# A nanobody at the helical face of MlaB

A glutamate stands beside an isoleucine near the end of one helix, its acidic side chain within reach of the nanobody's CDR2 and CDR3 loops. It belongs to the target, the MlaB component of an ABC-type transporter from Acidobacteriaceae. Every structure and effect described here is computational, so each verdict reflects a prediction and none comes from an experiment.

Target sequence: MLKIERSSDGNVTTLHLIGRLQEEHIPELIREIEKSGSVIQISMAEVDLVDLAGIRFLARCRSEGIPLLNSSQYITEWIDKELL

Starting nanobody: QVQLQESGGGLVQAGDSLRLSCAASGRADIIRTKGWFRQAPGKEREFVAASGLSTEYADSVKGRFTISRNNAKNTVYLQMNSLKPEDTAVYYCVANTNHNIEALYNPNNVAYWGQGTQVTVSS

Folding the sequences together gives this model.
Amino acid sequence: MLKIERSSDGNVTTLHLIGRLQEEHIPELIREIEKSGSVIQISMAEVDLVDLAGIRFLARCRSEGIPLLNSSQYITEWIDKELL
Amino acid sequence: QVQLQESGGGLVQAGDSLRLSCAASGRADIIRTKGWFRQAPGKEREFVAASGLSTEYADSVKGRFTISRNNAKNTVYLQMNSLKPEDTAVYYCVANTNHNIEALYNPNNVAYWGQGTQVTVSS
């Protein structure tokens, strides 16, 4: 299960991911990112698990200028491998 | 400030291919979505394609046109195949600073416009 919570400081909107980011969640996450008219960042602080499709999507997010906050070392290293 | 400069337009025959390029300069690092509009004589500006986290195409060009990017060069491309006389228009490069790709369907939501490049397809 993935829950997406949104918060904003007036300039930057943070999408807080809670639980498991898997392939089936990616369309919803894209919709949440794309409906924002403000700068987006993603918090990974409460993410328990990410599958391969999720890692590839997060790598794409980072390459498109979306910061990933609070990623574990394991997830960060996996993302780096998928970027090259 | 972001500046957009199109190139690659010209006169071609129906069935030909043409590749448009759009180079971004200035604060290109703030761009999040890029795309193309076109305006035929006597018509309103029409959405063609957009690229961000998703890729979107107008129904009239789907399957014939392909948008792509080279982020290292801050360049977006429009590969136009199987061109038809009705594709004749001025093609504009467009960009926004947020990830809302559907906002680019409406020209009033576009933050940055290029100067345009003419594409003419003769029968």

Residues are numbered sequentially along each chain, without an antibody numbering scheme. The glutamate is target E34. In the starting model, nanobody S54 hydrogen-bonds to it through both backbone and side chain, while N100 and I101 of CDR3 rest against it. Nanobody L53 lies against target I33, C61 and E64, and framework R69 forms a salt bridge with target E64.

Every change is made in the nanobody. Each mutant is built on the current lead, the best design up to that point, and compared with it.

## CDR2 and CDR3 around target E34

According to the structural model, L53R + N100T greatly decreases binding. The mutant cannot be placed reliably on the target, so there are no new contacts to inspect. Arginine puts a charge where L53 meets the nonpolar side chains of target I33 and C61, a plausible liability, but replacing N100 beside target E34 may also contribute. The starting design remains the lead.

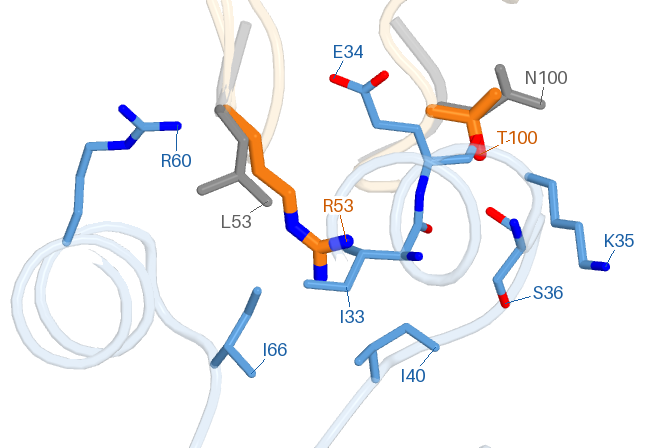
L53R + N100T overlaid on the earlier pose near target I33, E34 and R60, with old side chains in gray, new ones in orange and target residues in blue. Here and below, any dashes link polar atoms that lie close in one sampled model; the discussion ignores those that don't recur across predictions.

The G52F + N100K variant is predicted to bind better than the starting design and becomes the current lead. G52 has no steady contact, whereas phenylalanine reaches target E34, E64 and I66. K100 only grazes target E34, K35 and S36. Nanobody L53 trades its contact with target E64 for I30 and F57 and adds a backbone hydrogen bond to E34, while H99 loses its bond to the target's E64 backbone. Filling empty space at position 52 may explain the gain, though neither change is tested alone.

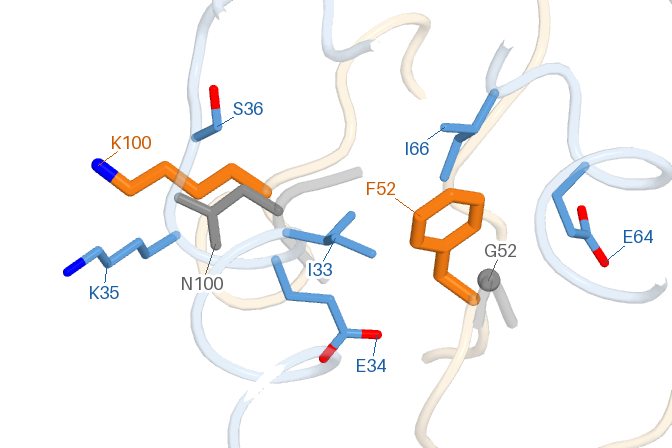
G52F + N100K with target I33, E34, K35, S36, E64 and I66.

Predicted affinity after S54T is reduced, and the lead stands. Threonine keeps serine's backbone and side-chain hydrogen bonds to target E34 and adds contact with I30 and E34. No lost bond accounts for the decline. The extra methyl group may crowd a position that serine already fits.

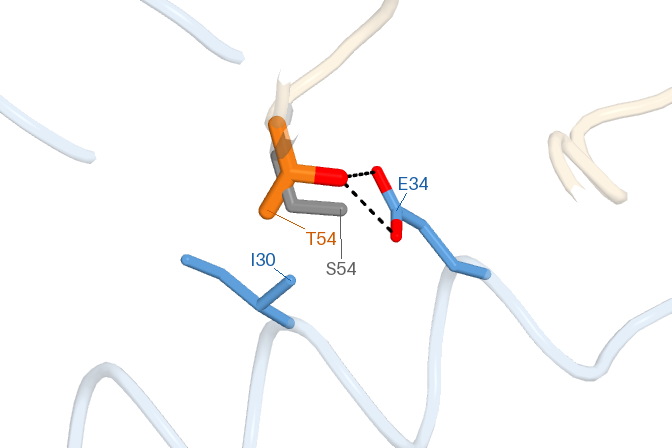
S54T beside target I30 and E34.

The E56R substitution enhances predicted affinity and is carried into the current lead. Nanobody E56 makes no lasting contact, but arginine forms a salt bridge with target E34. Because the change is made alone, the gain belongs to this position. The likely reason is that an acid near the target's carboxylate gives way to a long, positive side chain able to pair with it.

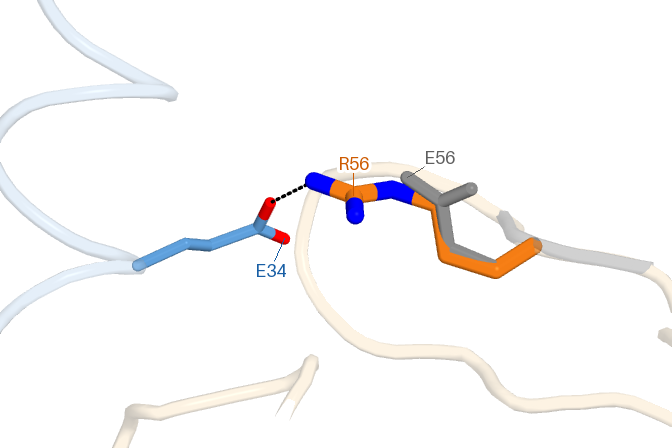
E56R and target E34.

## CDR1 and the flanks of the helical patch

R32A + S54T is a large loss for predicted binding and is dropped. Nanobody R32 lies against target G65, whereas alanine only brushes E64. T54 keeps its bonds to target E34, but other contacts shift: F52 and L53 lose interactions with target R60, and N98 leaves target G37. New contacts from L53, H99 and K100 evidently do not compensate. S54T is already unfavorable alone in an earlier lead, so the steeper fall suggests an added cost from removing R32.

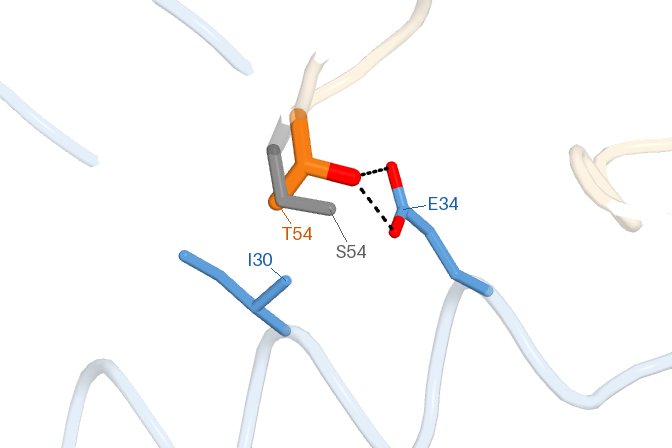
S54T, from R32A + S54T, beside target I30 and E34.

In the model, L53Y + H99W sharply decreases binding and leaves no dependable docked structure. In the lead, L53 is surrounded by target I30, I33, F57, R60 and C61. H99 touches target I33, V39, I40 and I66 and hydrogen-bonds to the S38 backbone. Both changes put larger rings into closely surrounded positions, so crowding at either is plausible. Neither is kept.

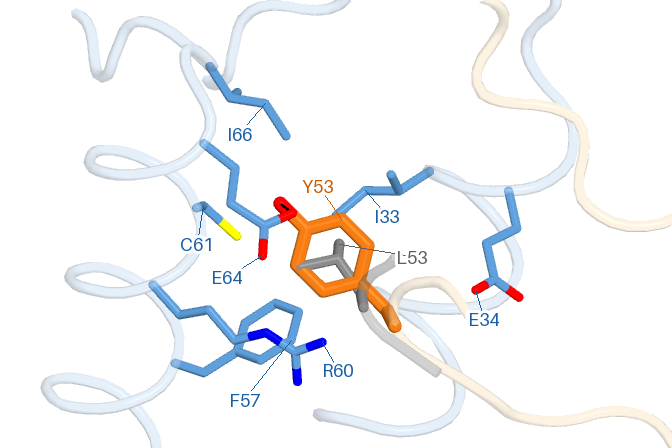
L53Y, from L53Y + H99W, among target I33, F57, R60 and C61.

According to the prediction, the I30S variant binds about as well as the current lead, which stays in place. This I30 is in the nanobody's CDR1 and is distinct from target I30. Neither isoleucine nor serine makes a steady contact here, which probably explains why size and polarity matter so little.

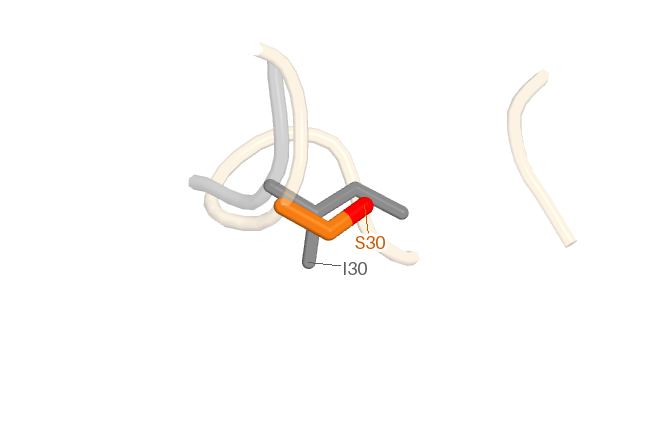
Nanobody I30S, with no target residue close enough to draw.

Computed affinity after F52Y + I101A is much reduced, and the pair is discarded. Tyrosine retains phenylalanine's contacts with target E34 and E64 but loses I66. Alanine still touches target E34, yet lacks the backbone-to-backbone hydrogen bond that I101 makes with it. Nanobody R32 also leaves target G65, and H99 loses target I33 and S38. A hydroxyl may be unwelcome near I66, or the smaller residue may support CDR3 less well. This mutant cannot separate the two.

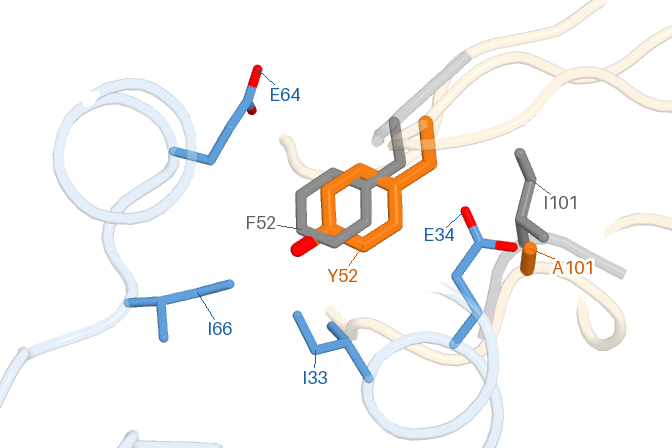
F52Y + I101A with target I33, E34, E64 and I66.

## The nonpolar patch and the adjoining loop

The L53H + R56Y + I101R combination greatly reduces predicted affinity, and the model finds no trustworthy placement for it. Histidine brings a polar ring to the largely nonpolar patch under L53. Tyrosine cannot reproduce R56's salt bridge to target E34, and arginine replaces the hydrophobic I101 that rests on the same glutamate. Any of these could be costly, and none is retained.

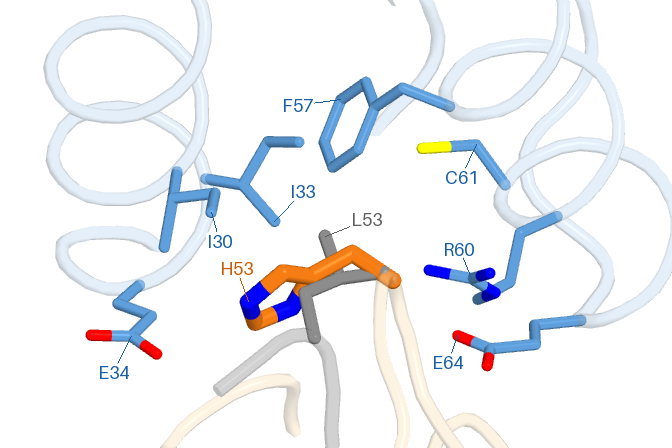
L53H, from L53H + R56Y + I101R, facing target I30, I33, F57 and C61.

L53S + I101L is a heavy loss for computed binding, again without a reliable complex, and the lead is unchanged. Serine is too small and polar to cover target I30, I33, F57 and C61 as leucine does, making it the likelier cause. Still, I101L moves a branch point next to target E34 and cannot be assumed harmless.

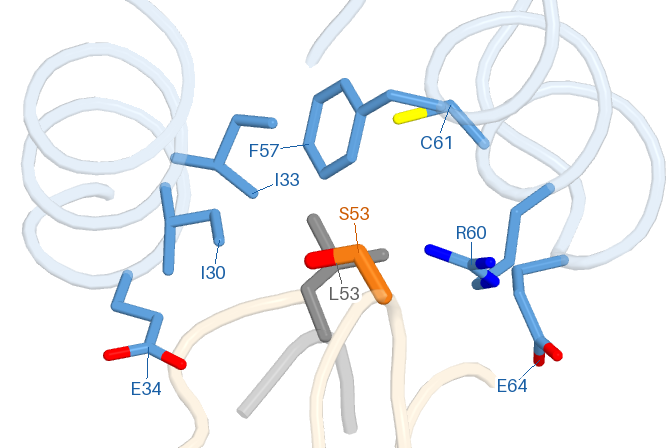
L53S, from L53S + I101L, facing target I30, I33, F57 and C61.

According to the structural model, F52L + H99S + K100E increases binding, and all three changes enter the current lead. Leucine keeps contact with target E34 and E64, but gives up I66 and the backbone bond to R60. S99 retains only target I33 from histidine's wider footprint. E100 preserves the backbone pairing with target S36 and adds contact with K35 and G37. In the framework, R69 now lies against target E64, and N71 hydrogen-bonds to the target's S63 backbone.

Smaller side chains at 52 and 99 may let the nanobody settle more comfortably. An acid may also suit the neighborhood of target K35, although no salt bridge appears there. The credit belongs to the combination.

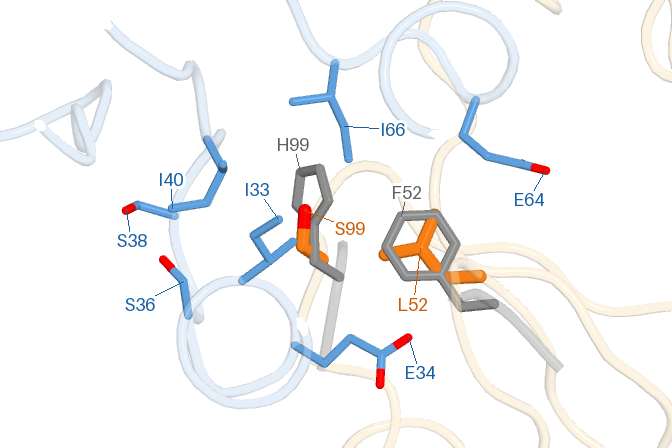
F52L and H99S, from F52L + H99S + K100E, with target I33, E34, S38, I40, E64 and I66.

The S54P + S99T variant is predicted to bind far worse than the current lead and is set aside, with no credible binding arrangement. Proline has neither a backbone NH nor a hydroxyl, so it probably cannot sustain S54's hydrogen bonds to target E34. Threonine adds a branch where S99 meets target I33, and its share of the loss is unknown.

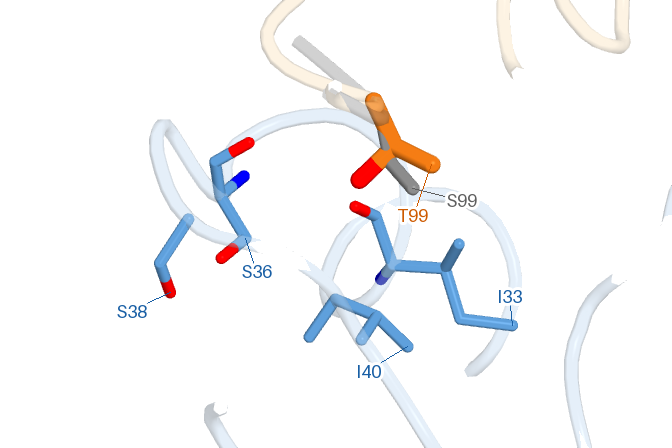
S99T, from S54P + S99T, overlaid on the earlier pose near target I33, S36, S38 and I40.

Modelled affinity after L53V + E100R is reduced, so the lead holds. Valine still contacts target I30, I33, F57 and C61 and now touches E34, but loses leucine's contact and backbone bond with R60. Nanobody L52 and R69 pick up target R60 instead, while L52 leaves E34 and E64. R100 keeps the backbone pairing with target S36 and stays against K35, but loses G37. Valine's shorter reach, a positive charge beside the target's lysine, or both could explain the decline.

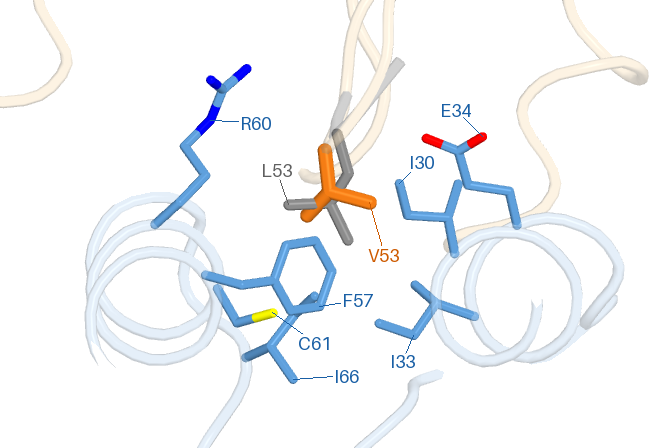
L53V, from L53V + E100R, among target I30, I33, F57, R60 and C61.

## Polar contacts and the rim of the site

The S54R substitution strongly reduces predicted affinity and is not adopted. Arginine keeps the backbone bond to target E34, replaces serine's side-chain hydrogen bond with a salt bridge, and touches target I30. However, nanobody L52 loses contact with that glutamate, and I101 loses its backbone bond to it. As with threonine, position 54 appears to accommodate extra bulk poorly. The same arginine-glutamate pairing that helps from position 56 seems to disturb other contacts from here.

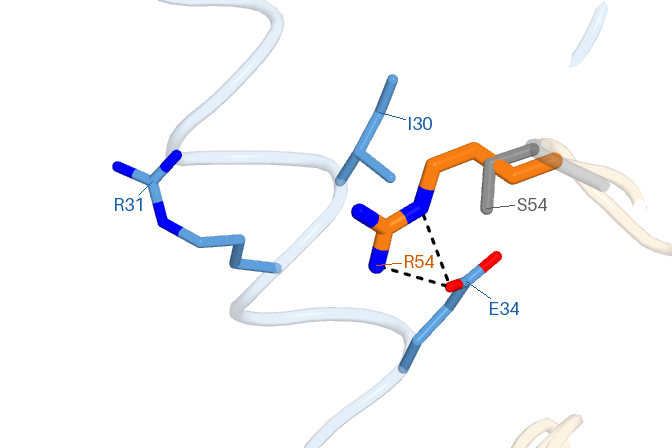
S54R with target I30, R31 and E34.

L52N + E100L is a major loss for predicted binding, and neither change is kept. Asparagine puts a polar amide where L52 rests against target E34 and E64, while leucine removes the negative charge beside target K35. The model cannot dock this mutant with any certainty, so its contacts offer no way to apportion the loss.

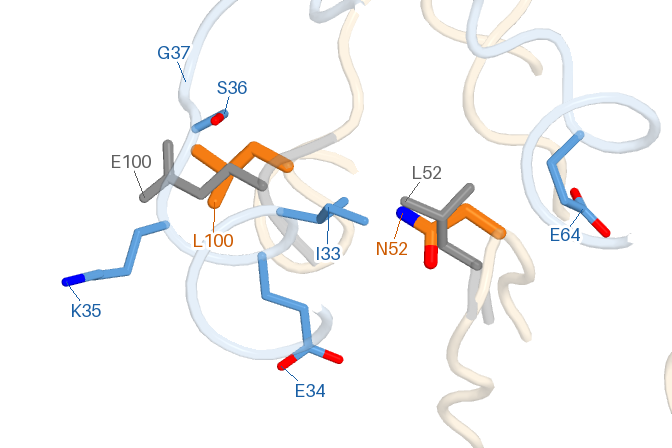
L52N + E100L with target E34, K35, S36, G37 and E64.

The model indicates that R32H + L53S greatly decreases binding, with no reliable placement, and the lead is retained. In the lead, R32 lies against target G65 and hydrogen-bonds to its backbone, which the shorter histidine may not reach. Serine again removes leucine's coverage of the nonpolar patch. Both mutants containing L53S fare very poorly with different partners, which casts suspicion on it without isolating it.

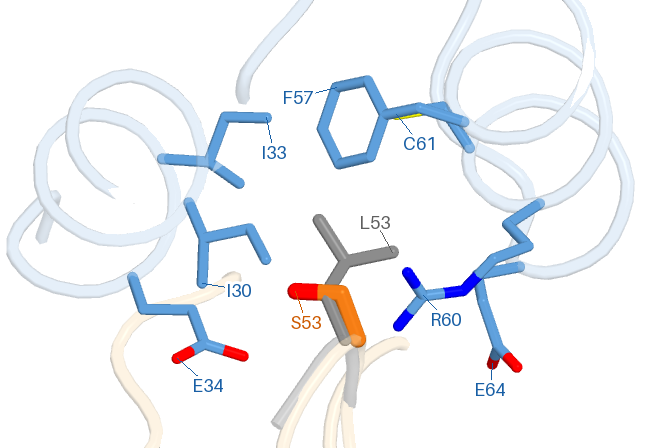
L53S, from R32H + L53S, overlaid on the earlier pose near target I30, I33, F57 and C61.

The S54H + R56Y variant is expected to bind far worse than the current lead and is discarded. Histidine touches target I30 and keeps the backbone bond to E34, but loses serine's side-chain bond. Tyrosine rests on target E34 and hydrogen-bonds to it in place of arginine's salt bridge. Extra bulk at 54 and lost charge at 56 are both plausible causes, consistent with the single changes at those positions.

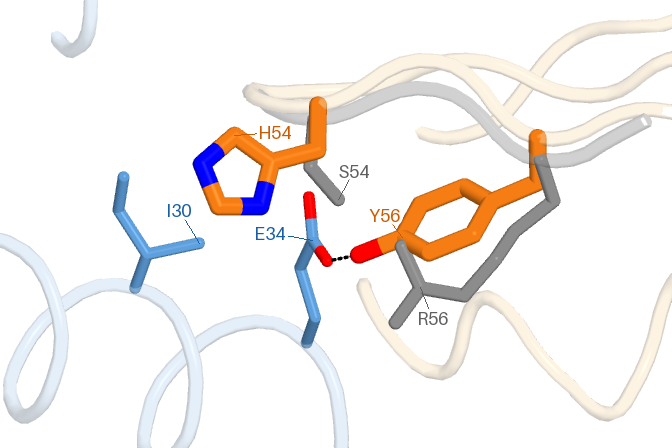
S54H + R56Y beside target I30 and E34.

## The assembled interface

The best design is the lead produced by F52L + H99S + K100E. Relative to the start, it carries G52L + E56R + H99S + N100E. It is predicted to bind far better than the starting nanobody, and its interface is modelled with confidence.

Final nanobody: QVQLQESGGGLVQAGDSLRLSCAASGRADIIRTKGWFRQAPGKEREFVAASLLSTRYADSVKGRFTISRNNAKNTVYLQMNSLKPEDTAVYYCVANTNSEIEALYNPNNVAYWGQGTQVTVSS

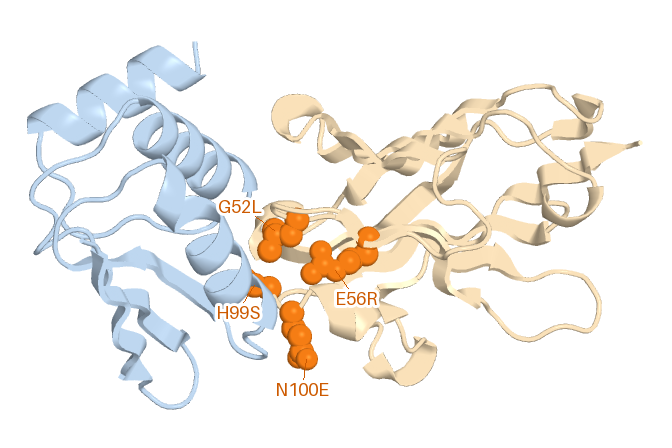
The whole final complex, with the target in pale blue, the nanobody in pale orange and side chains that differ from the start as orange spheres.

## What this surface asks of a binder

The predictions favor a nanobody that surrounds target E34, with a small hydrogen-bonding serine at 54, an arginine at 56 for the salt bridge, and I101 contributing contact and a backbone bond. Single changes support the choices at 54 and 56, making them the firmest lessons.

They also favor leucine at 53, covering target I30, I33, F57, R60 and C61, with a nonpolar neighbor at 52. Every mutant that replaces L53 fares worse, although each carries other changes too. In CDR3, the preferred combination has a small serine at 99 and glutamate at 100, whose backbone pairs with target S36. On the other flank, nanobody R32 reaches target G65, while K34, R69 and N71 make polar contacts with target E64, though these last three are never varied.

The predictions argue against enlarging S54, even to gain a salt bridge, and against proline there. More tentatively, they disfavor polar, charged or aromatic residues at 53, polar groups at 52, shortening R32, replacing I101 and giving up the positive charge at 56.